Biochemist: The target is the DNA-directed RNA polymerase subunit Rpo11 from a Thermoprotei archaeon, and the binder is a nanobody, numbered sequentially along its chain.

Target: MKIRILERNERSMKFEVIGEGHTFCNLLRDFLIRNPDVEFAAYRIDHPLVSNPIFYLRTKESKPEDALKKAAEEIIKALEVFKSNFMKILKQSE

Starting design: QVQLQESGGGLVQAGGSLRLSCAASGSISTIDFMGWYRQAPGKQREFVAISDDGGGQYAGSVKGRFTISRDNAKNTVYLQMNSLEPEDTAVYYCNVITSDGEYWGQGTQVTVSA

Computed backbone of the complex, before any changes:
């Protein structure tokens, strides 16, 4: 996965997510919109087999970069919770 | 440049429905996103909905009552507004995000009477 910034303003950012598709983009969008400072987050993929997703993020007060970092941190936390619960279940079955 | 034509506003009784349309013309091959905002008298403009490839996003106050859809062949976005309430009374603005900028419609008045 590579990220290419197409536009950046004080309260908005447009970027490509190279090498990803709907799975990652839906995950990222869903975590972004949980943040009350995110006005909206949207993505599109013109041609899923040949086009990179284009992502657009608009914030109310914070910088878009900070909202994006926070969303990434929350994804990591969610995956850590999953791993912990899965490891607990495996130990119970020993 | 992108030009926007909004239609479908009007007067409706509470509980009624309206369908807004916004057609984009000009350099339309670069349209990334289309959506809707609204502004009630004496209030700030607020987000209503945006169409994307993840099924769209809605403001909490309209979720479940409003449905956004997009016809890419016509470069047109629609807002189906059901179960309208007097609090939905506002000027509704089309918002279009393209590769070269962001564009706003002139607005269409929606008035919901008790």
């Amino acid at each position: 996965m590579k990220i290419r910034i197409l536009e950046r303003n004080e309260r908005s950012m447009k970027f490509e997510v190279i090498g990803e598709g709907h799975t990652f983009c839906n995950l990222l969008r869903d975590f972004l919109i949980r943040n009350p400072d995110v006005e909206f987050a949207a993505y599109r993929i013109d041609h899923p087999l040949v086009s990179n997703p284009i992502f657009y993020l608009r914030t109310k007060e914070s910088k878009p970069e900070d909202a994006l970092k926070k969303a990434a941190e929350e994804i990591i936390k969610a995956l850590e919770v999953f791993k912990s619960n899965f490891m607990k279940i495996l130990k119970q079955s020993e | 440049q992108v030009q926007l034509q909004e239609s479908g506003g009007g007067l409706v009784q509470a509980g009624g429905s309206l369908r807004l349309s916004c057609a984009a013309s000009g350099s339309i091959s670069t349209i990334d996103f289309m959506g809707w905002y609204r502004q009630a008298p004496g209030k700030q403009r607020e987000f209503v909905a945006i169409s994307d490839d993840g099924g769209g996003q809605y403001a909490g106050s309209v979720k479940g009552r409003f449905t956004i859809s997009r016809d890419n062949a016509k470069n047109t976005v629609y807002l189906q507004m059901n179960s309208l309430e007097p609090e939905d009374t506002a000027v509704y603005y089309c918002n279009v995000i393209t590769s070269d900028g962001e564009y706003w419609g002139q607005g269409t008045q929606v008035t919901v009477s008790a």

How does the binder sit?

Structural biologist: All structures and outcomes here are computed, not measured, so real binding may differ. The binder covers the target's strands around Phe40, Ala42 and Tyr56 with its own Phe33, Phe47, Ile50 and Ile97. Its CDR2 hydrogen-bonds to the target's backbone and reaches helical Arg29.

Biochemist: Is the effect of p.Asp32Gln, in CDR1, positive, negative or null?

Structural biologist: Positive for predicted affinity, so it becomes the running best. Aspartate forms salt bridges with target Lys14 and Arg44; glutamine instead hydrogen-bonds to Lys14 and lies against it. Binder Phe33 also reaches target Ile54. Closer packing may outweigh the lost charge.

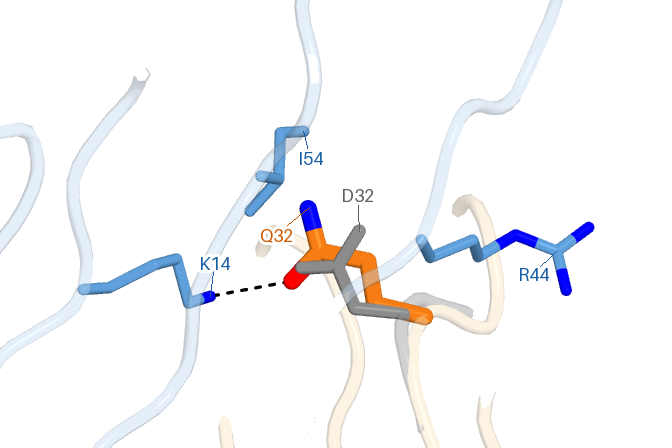
p.Asp32Gln near target Lys14, Arg44 and Ile54, with the old side chain gray, the new orange and target residues blue. These views use one predicted model apiece and draw its polar contacts as dashes; the description keeps to bonds found in a majority of the models.

Biochemist: Does p.Asp52Ile, in CDR2, retain, exceed or fall short of the running best's binding?

Structural biologist: It falls far short in the model. Isoleucine still touches target Ala42 but loses aspartate's salt bridge to Arg29 and hydrogen bond to the Tyr43 backbone. A bulky, branched group probably fits poorly here.

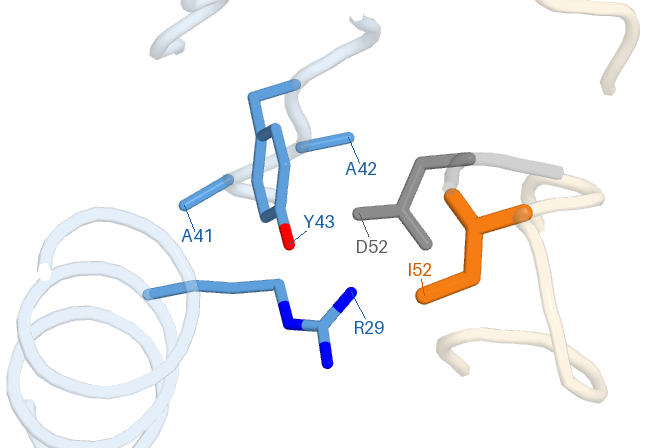
p.Asp52Ile beside target Arg29, Ala42 and Tyr43.

Biochemist: With p.Gly55Leu and p.Gly56Thr in CDR2, does the binder hold on differently?

Structural biologist: Yes, its predicted hold is far weaker. Binder Gly55 grazes target Arg29 and Gly56 bonds to it through the backbone, but the variant has no reliable placement. The loop may lack room or flexibility, though neither change can be singled out.

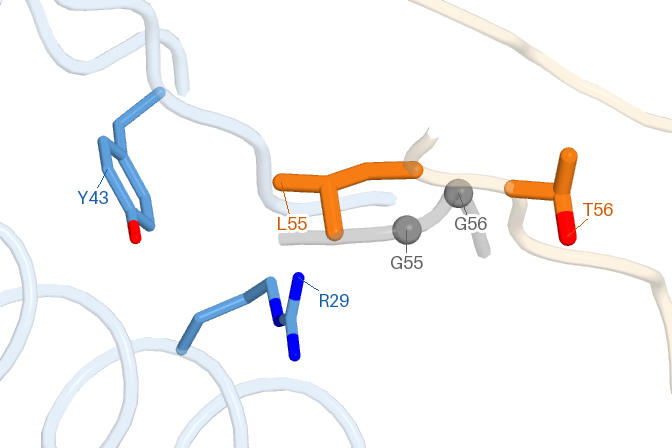
p.Gly55Leu and p.Gly56Thr near target Arg29 and Tyr43.

Biochemist: What effect does p.Phe33Leu, in CDR1, have on affinity?

Structural biologist: About null, as predicted, so phenylalanine stays. Leucine keeps target Ala42, Arg44 and Tyr56 but no longer reaches Tyr43 or Ile54. Binder Gln32 picks up target Tyr56, which may compensate for the smaller hydrophobic group.

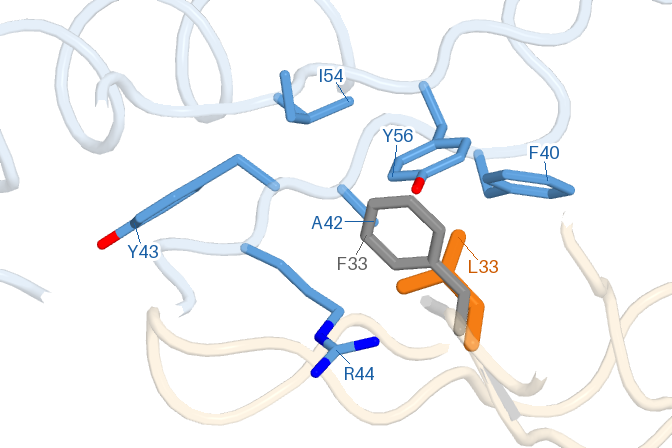
p.Phe33Leu among target Ala42, Tyr43, Arg44, Ile54 and Tyr56.

Biochemist: How does p.Gly54Asp, in CDR2, compare with the running best?

Structural biologist: Its computed binding falls far short. A salt bridge to target Arg29 replaces glycine's backbone hydrogen bond, but binder Asp52 and Asp53 each lose contact with target Tyr43. The added side chain probably pulls the loop out of position.

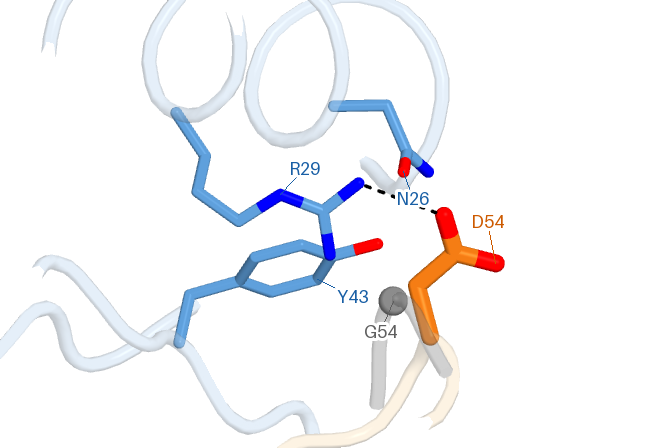
p.Gly54Asp near target Asn26, Arg29 and Tyr43.

Biochemist: If we swap in p.Ile50Phe, also in CDR2, does the grip change?

Structural biologist: Yes, it is predicted to loosen. Isoleucine rests on target Phe40 and Ala42, whereas phenylalanine meets only Phe40. A flat ring may match this surface less well than a branched chain.

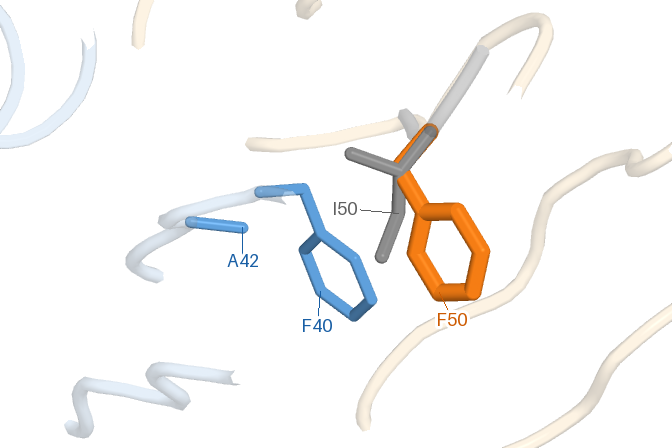
p.Ile50Phe beside target Phe40 and Ala42.

Biochemist: Is p.Ile50Gln positive, negative or null?

Structural biologist: Negative for modelled affinity. Glutamine also keeps target Phe40 and loses Ala42, and binder Asp52 gives up its bond to the target's Tyr43 backbone. A polar amide seems ill suited to this nonpolar patch.

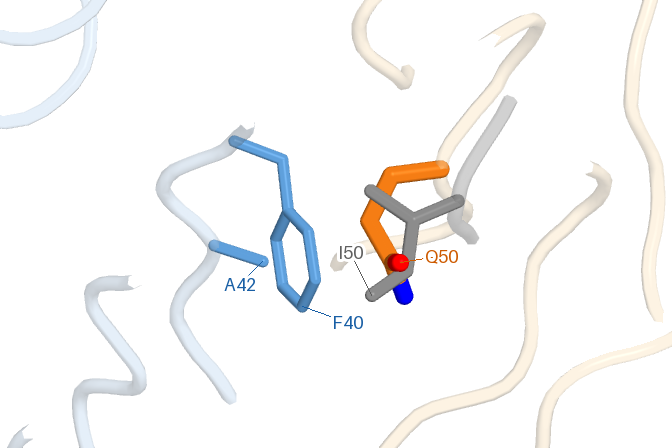
p.Ile50Gln beside target Phe40 and Ala42.

Biochemist: Do p.Thr30Ser in CDR1 and p.Asp52Glu together match the running best?

Structural biologist: They fall short in the prediction. Threonine only brushes target Asp46, and serine has no lasting contact. Glutamate keeps the bridge to target Arg29 but loses Ala42 and Tyr43, while binder Asp53 and Gly54 lose backbone bonds. Its extra length may displace the loop, though the changes aren't separated.

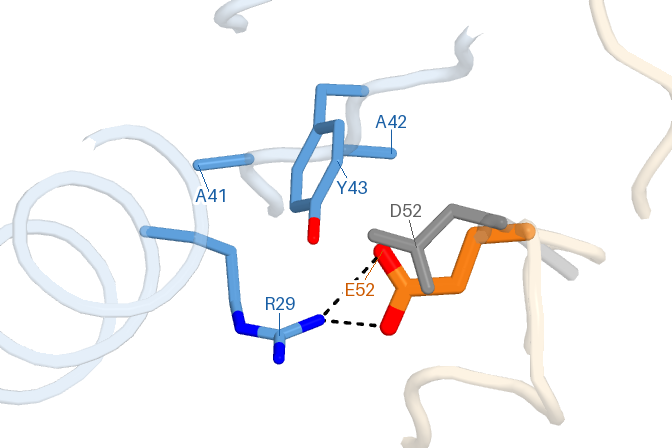
p.Asp52Glu near target Arg29, Ala42 and Tyr43.

Biochemist: Does p.Gln57Asn, in CDR2, alter the hold?

Structural biologist: Yes, it is expected to hold on better, and becomes the running best. Like glutamine, asparagine lies against target Phe40 and bonds to the Ala41 backbone, but it loses Ile33. The contacts don't explain the gain.

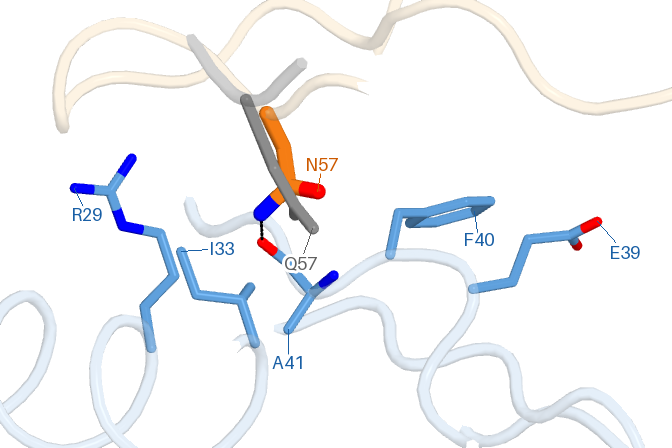
p.Gln57Asn near target Ile33, Phe40 and Ala41.

Biochemist: Which way does p.Asp52Ala move affinity?

Structural biologist: Neither way appreciably in the model, so aspartate stays. Alanine keeps only target Ala42, giving up the Arg29 bridge and Tyr43 contacts. Given the isoleucine result, small size seems to matter more here than charge.

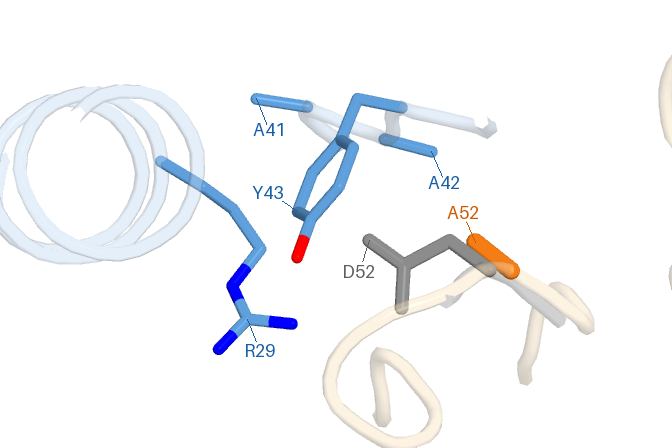
p.Asp52Ala beside target Arg29, Ala42 and Tyr43.

Biochemist: Does the reversal p.Gln32Asp retain, exceed or fall short of the running best's binding?

Structural biologist: It is predicted to fall short. The salt bridges to target Lys14 and Arg44 return, but binder Phe33 loses target Ile54, and binder Ile50 loses target Ala42. Again, the amide seems to allow better packing nearby.

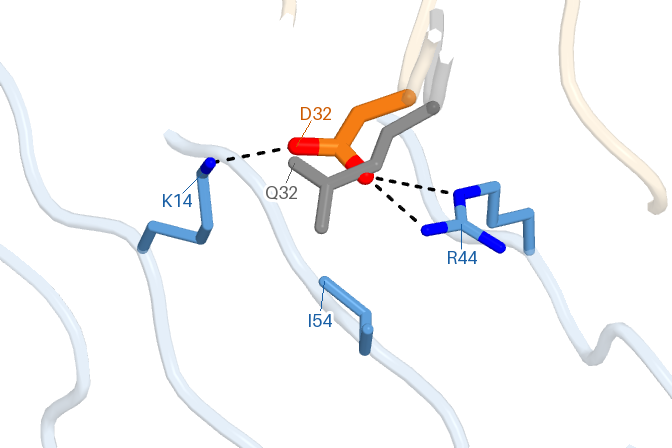
p.Gln32Asp near target Lys14, Arg44 and Ile54.

Biochemist: With p.Glu102Asp, in CDR3, does it hold on differently?

Structural biologist: Not really; predicted binding is about the same, and glutamate stays. The shorter aspartate loses the salt bridge to target Arg58 and only skims Tyr56, suggesting that this bridge contributes little.

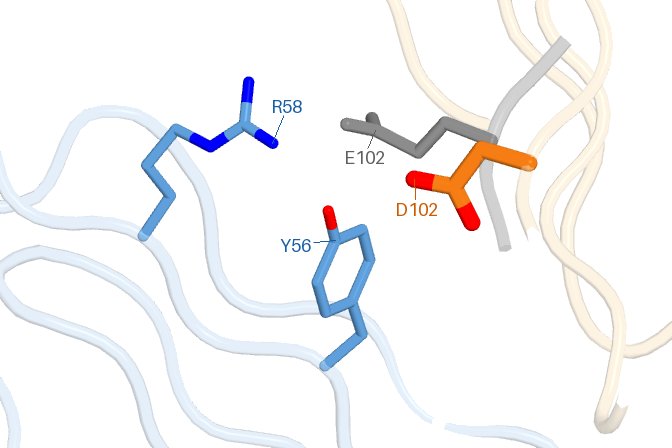
p.Glu102Asp near target Tyr56 and Arg58.

Biochemist: What is the effect of p.Asn57Asp with p.Thr98Val in CDR3?

Structural biologist: Strongly negative in the prediction. Binder Asn57 bonds to the backbone of target Ala41, and binder Thr98's backbone to target Lys14, but the variant has no dependable binding mode. Aspartate lacks asparagine's hydrogen-bond donor, which may matter, though valine could also be responsible.

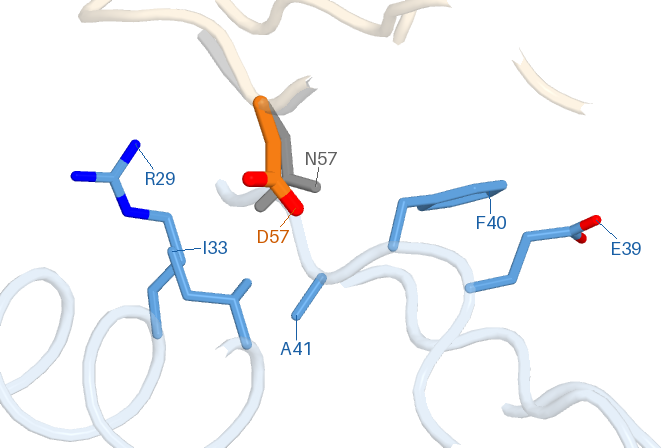
p.Asn57Asp, laid onto the earlier design's pose, near target Ile33, Phe40 and Ala41.

Biochemist: How do p.Asp52Gln and p.Gly55Tyr together compare with the running best?

Structural biologist: Their expected binding falls far short. Both original residues sit by target Arg29, with binder Asp52 also on target Ala42 and Tyr43, but the variant's position is uncertain. Either larger side chain could be crowding the loop.

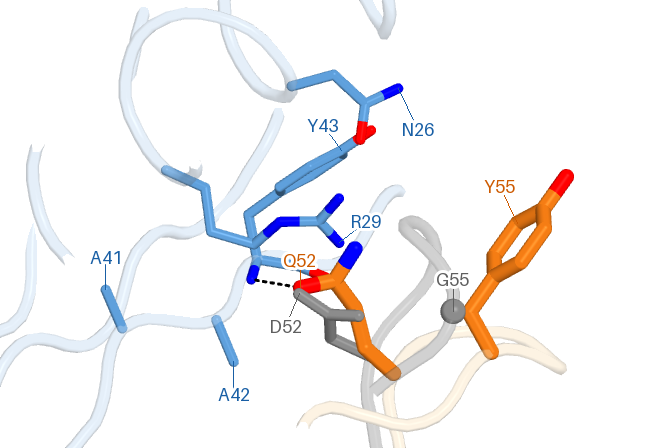
p.Asp52Gln and p.Gly55Tyr near target Asn26, Arg29, Ala42 and Tyr43.

Biochemist: If we swap in p.Asp52Ser with p.Ile97Leu in CDR3, does the grip change?

Structural biologist: Yes, it is predicted to tighten, making this the running best. Serine drops the bridge to target Arg29 but keeps Ala42 and the Tyr43 backbone bond. Leucine, like isoleucine, rests on target Tyr56. Elsewhere, binder Phe33 gains target Phe55, binder Ile50 gains target Tyr56, and binder Gly55 bonds to target Arg29. The fit may be closer, but the credit belongs to the pair.

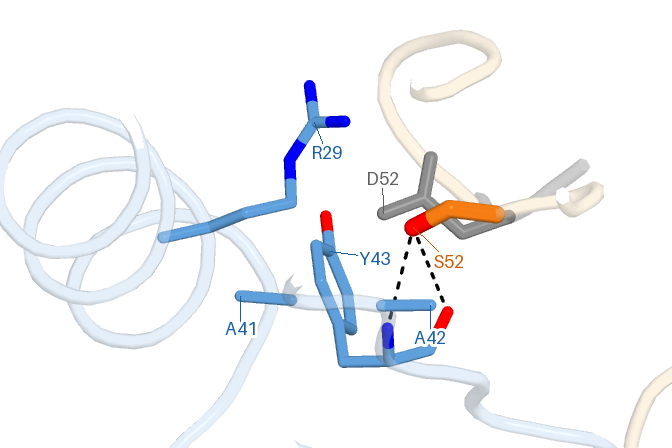
p.Asp52Ser beside target Arg29, Ala42 and Tyr43.

Biochemist: Is p.Gly55Pro positive, negative or null?

Structural biologist: Roughly null for computed affinity, so glycine stays. Proline keeps the backbone bond to target Arg29 and adds packing there, while binder Gly54 loses its own bond to that arginine. These may cancel.

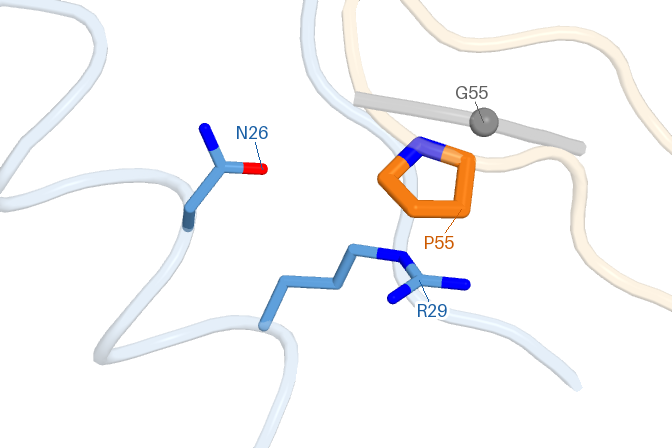
p.Gly55Pro near target Asn26 and Arg29.

Biochemist: Which design is best overall?

Structural biologist: The one carrying p.Asp32Gln, p.Asp52Ser, p.Gln57Asn and p.Ile97Leu. It is predicted to bind far better than the start, with a confidently modelled interface.

Final design: QVQLQESGGGLVQAGGSLRLSCAASGSISTIQFMGWYRQAPGKQREFVAISSDGGGNYAGSVKGRFTISRDNAKNTVYLQMNSLEPEDTAVYYCNVLTSDGEYWGQGTQVTVSA

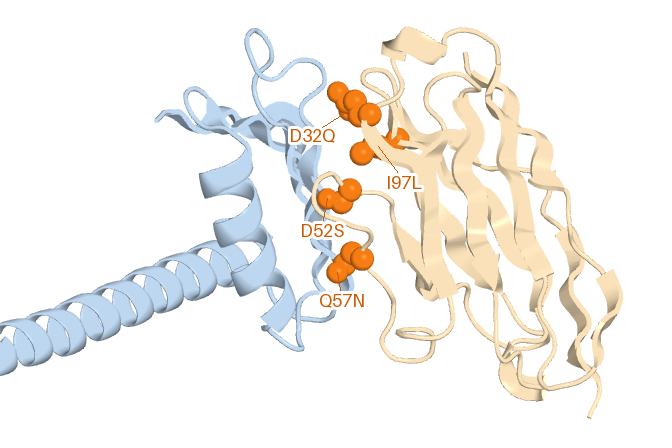
The final complex, with the target pale blue, the binder pale orange and side chains differing from the start as orange spheres.

Biochemist: What does this target want from a binder?

Structural biologist: The predictions favor hydrophobic cover over target Phe40, Ala42 and Tyr56, supplied by binder Phe33, Phe47, Ile50 and Leu97. Leucine also serves at binder position 33, but phenylalanine and glutamine do worse at 50.

They also favor neutral amides at binder 32 and 57, glutamine by target Lys14 and asparagine by the target's Ala41 backbone. Binder 52 appears to need a small residue, leaving Asp53 to bond with the backbone of target Tyr43 and Ile45. Facing target Arg29, glycine is favored over aspartate at binder 54, and glycine or proline suits 55.

Avoid bulk at binder 52, and be wary of it at 55 and 56, where the evidence comes from paired changes. Avoid adding acids merely to pair with the target's basic residues: in these predictions, close packing and backbone hydrogen bonds seem to count for more than salt bridges.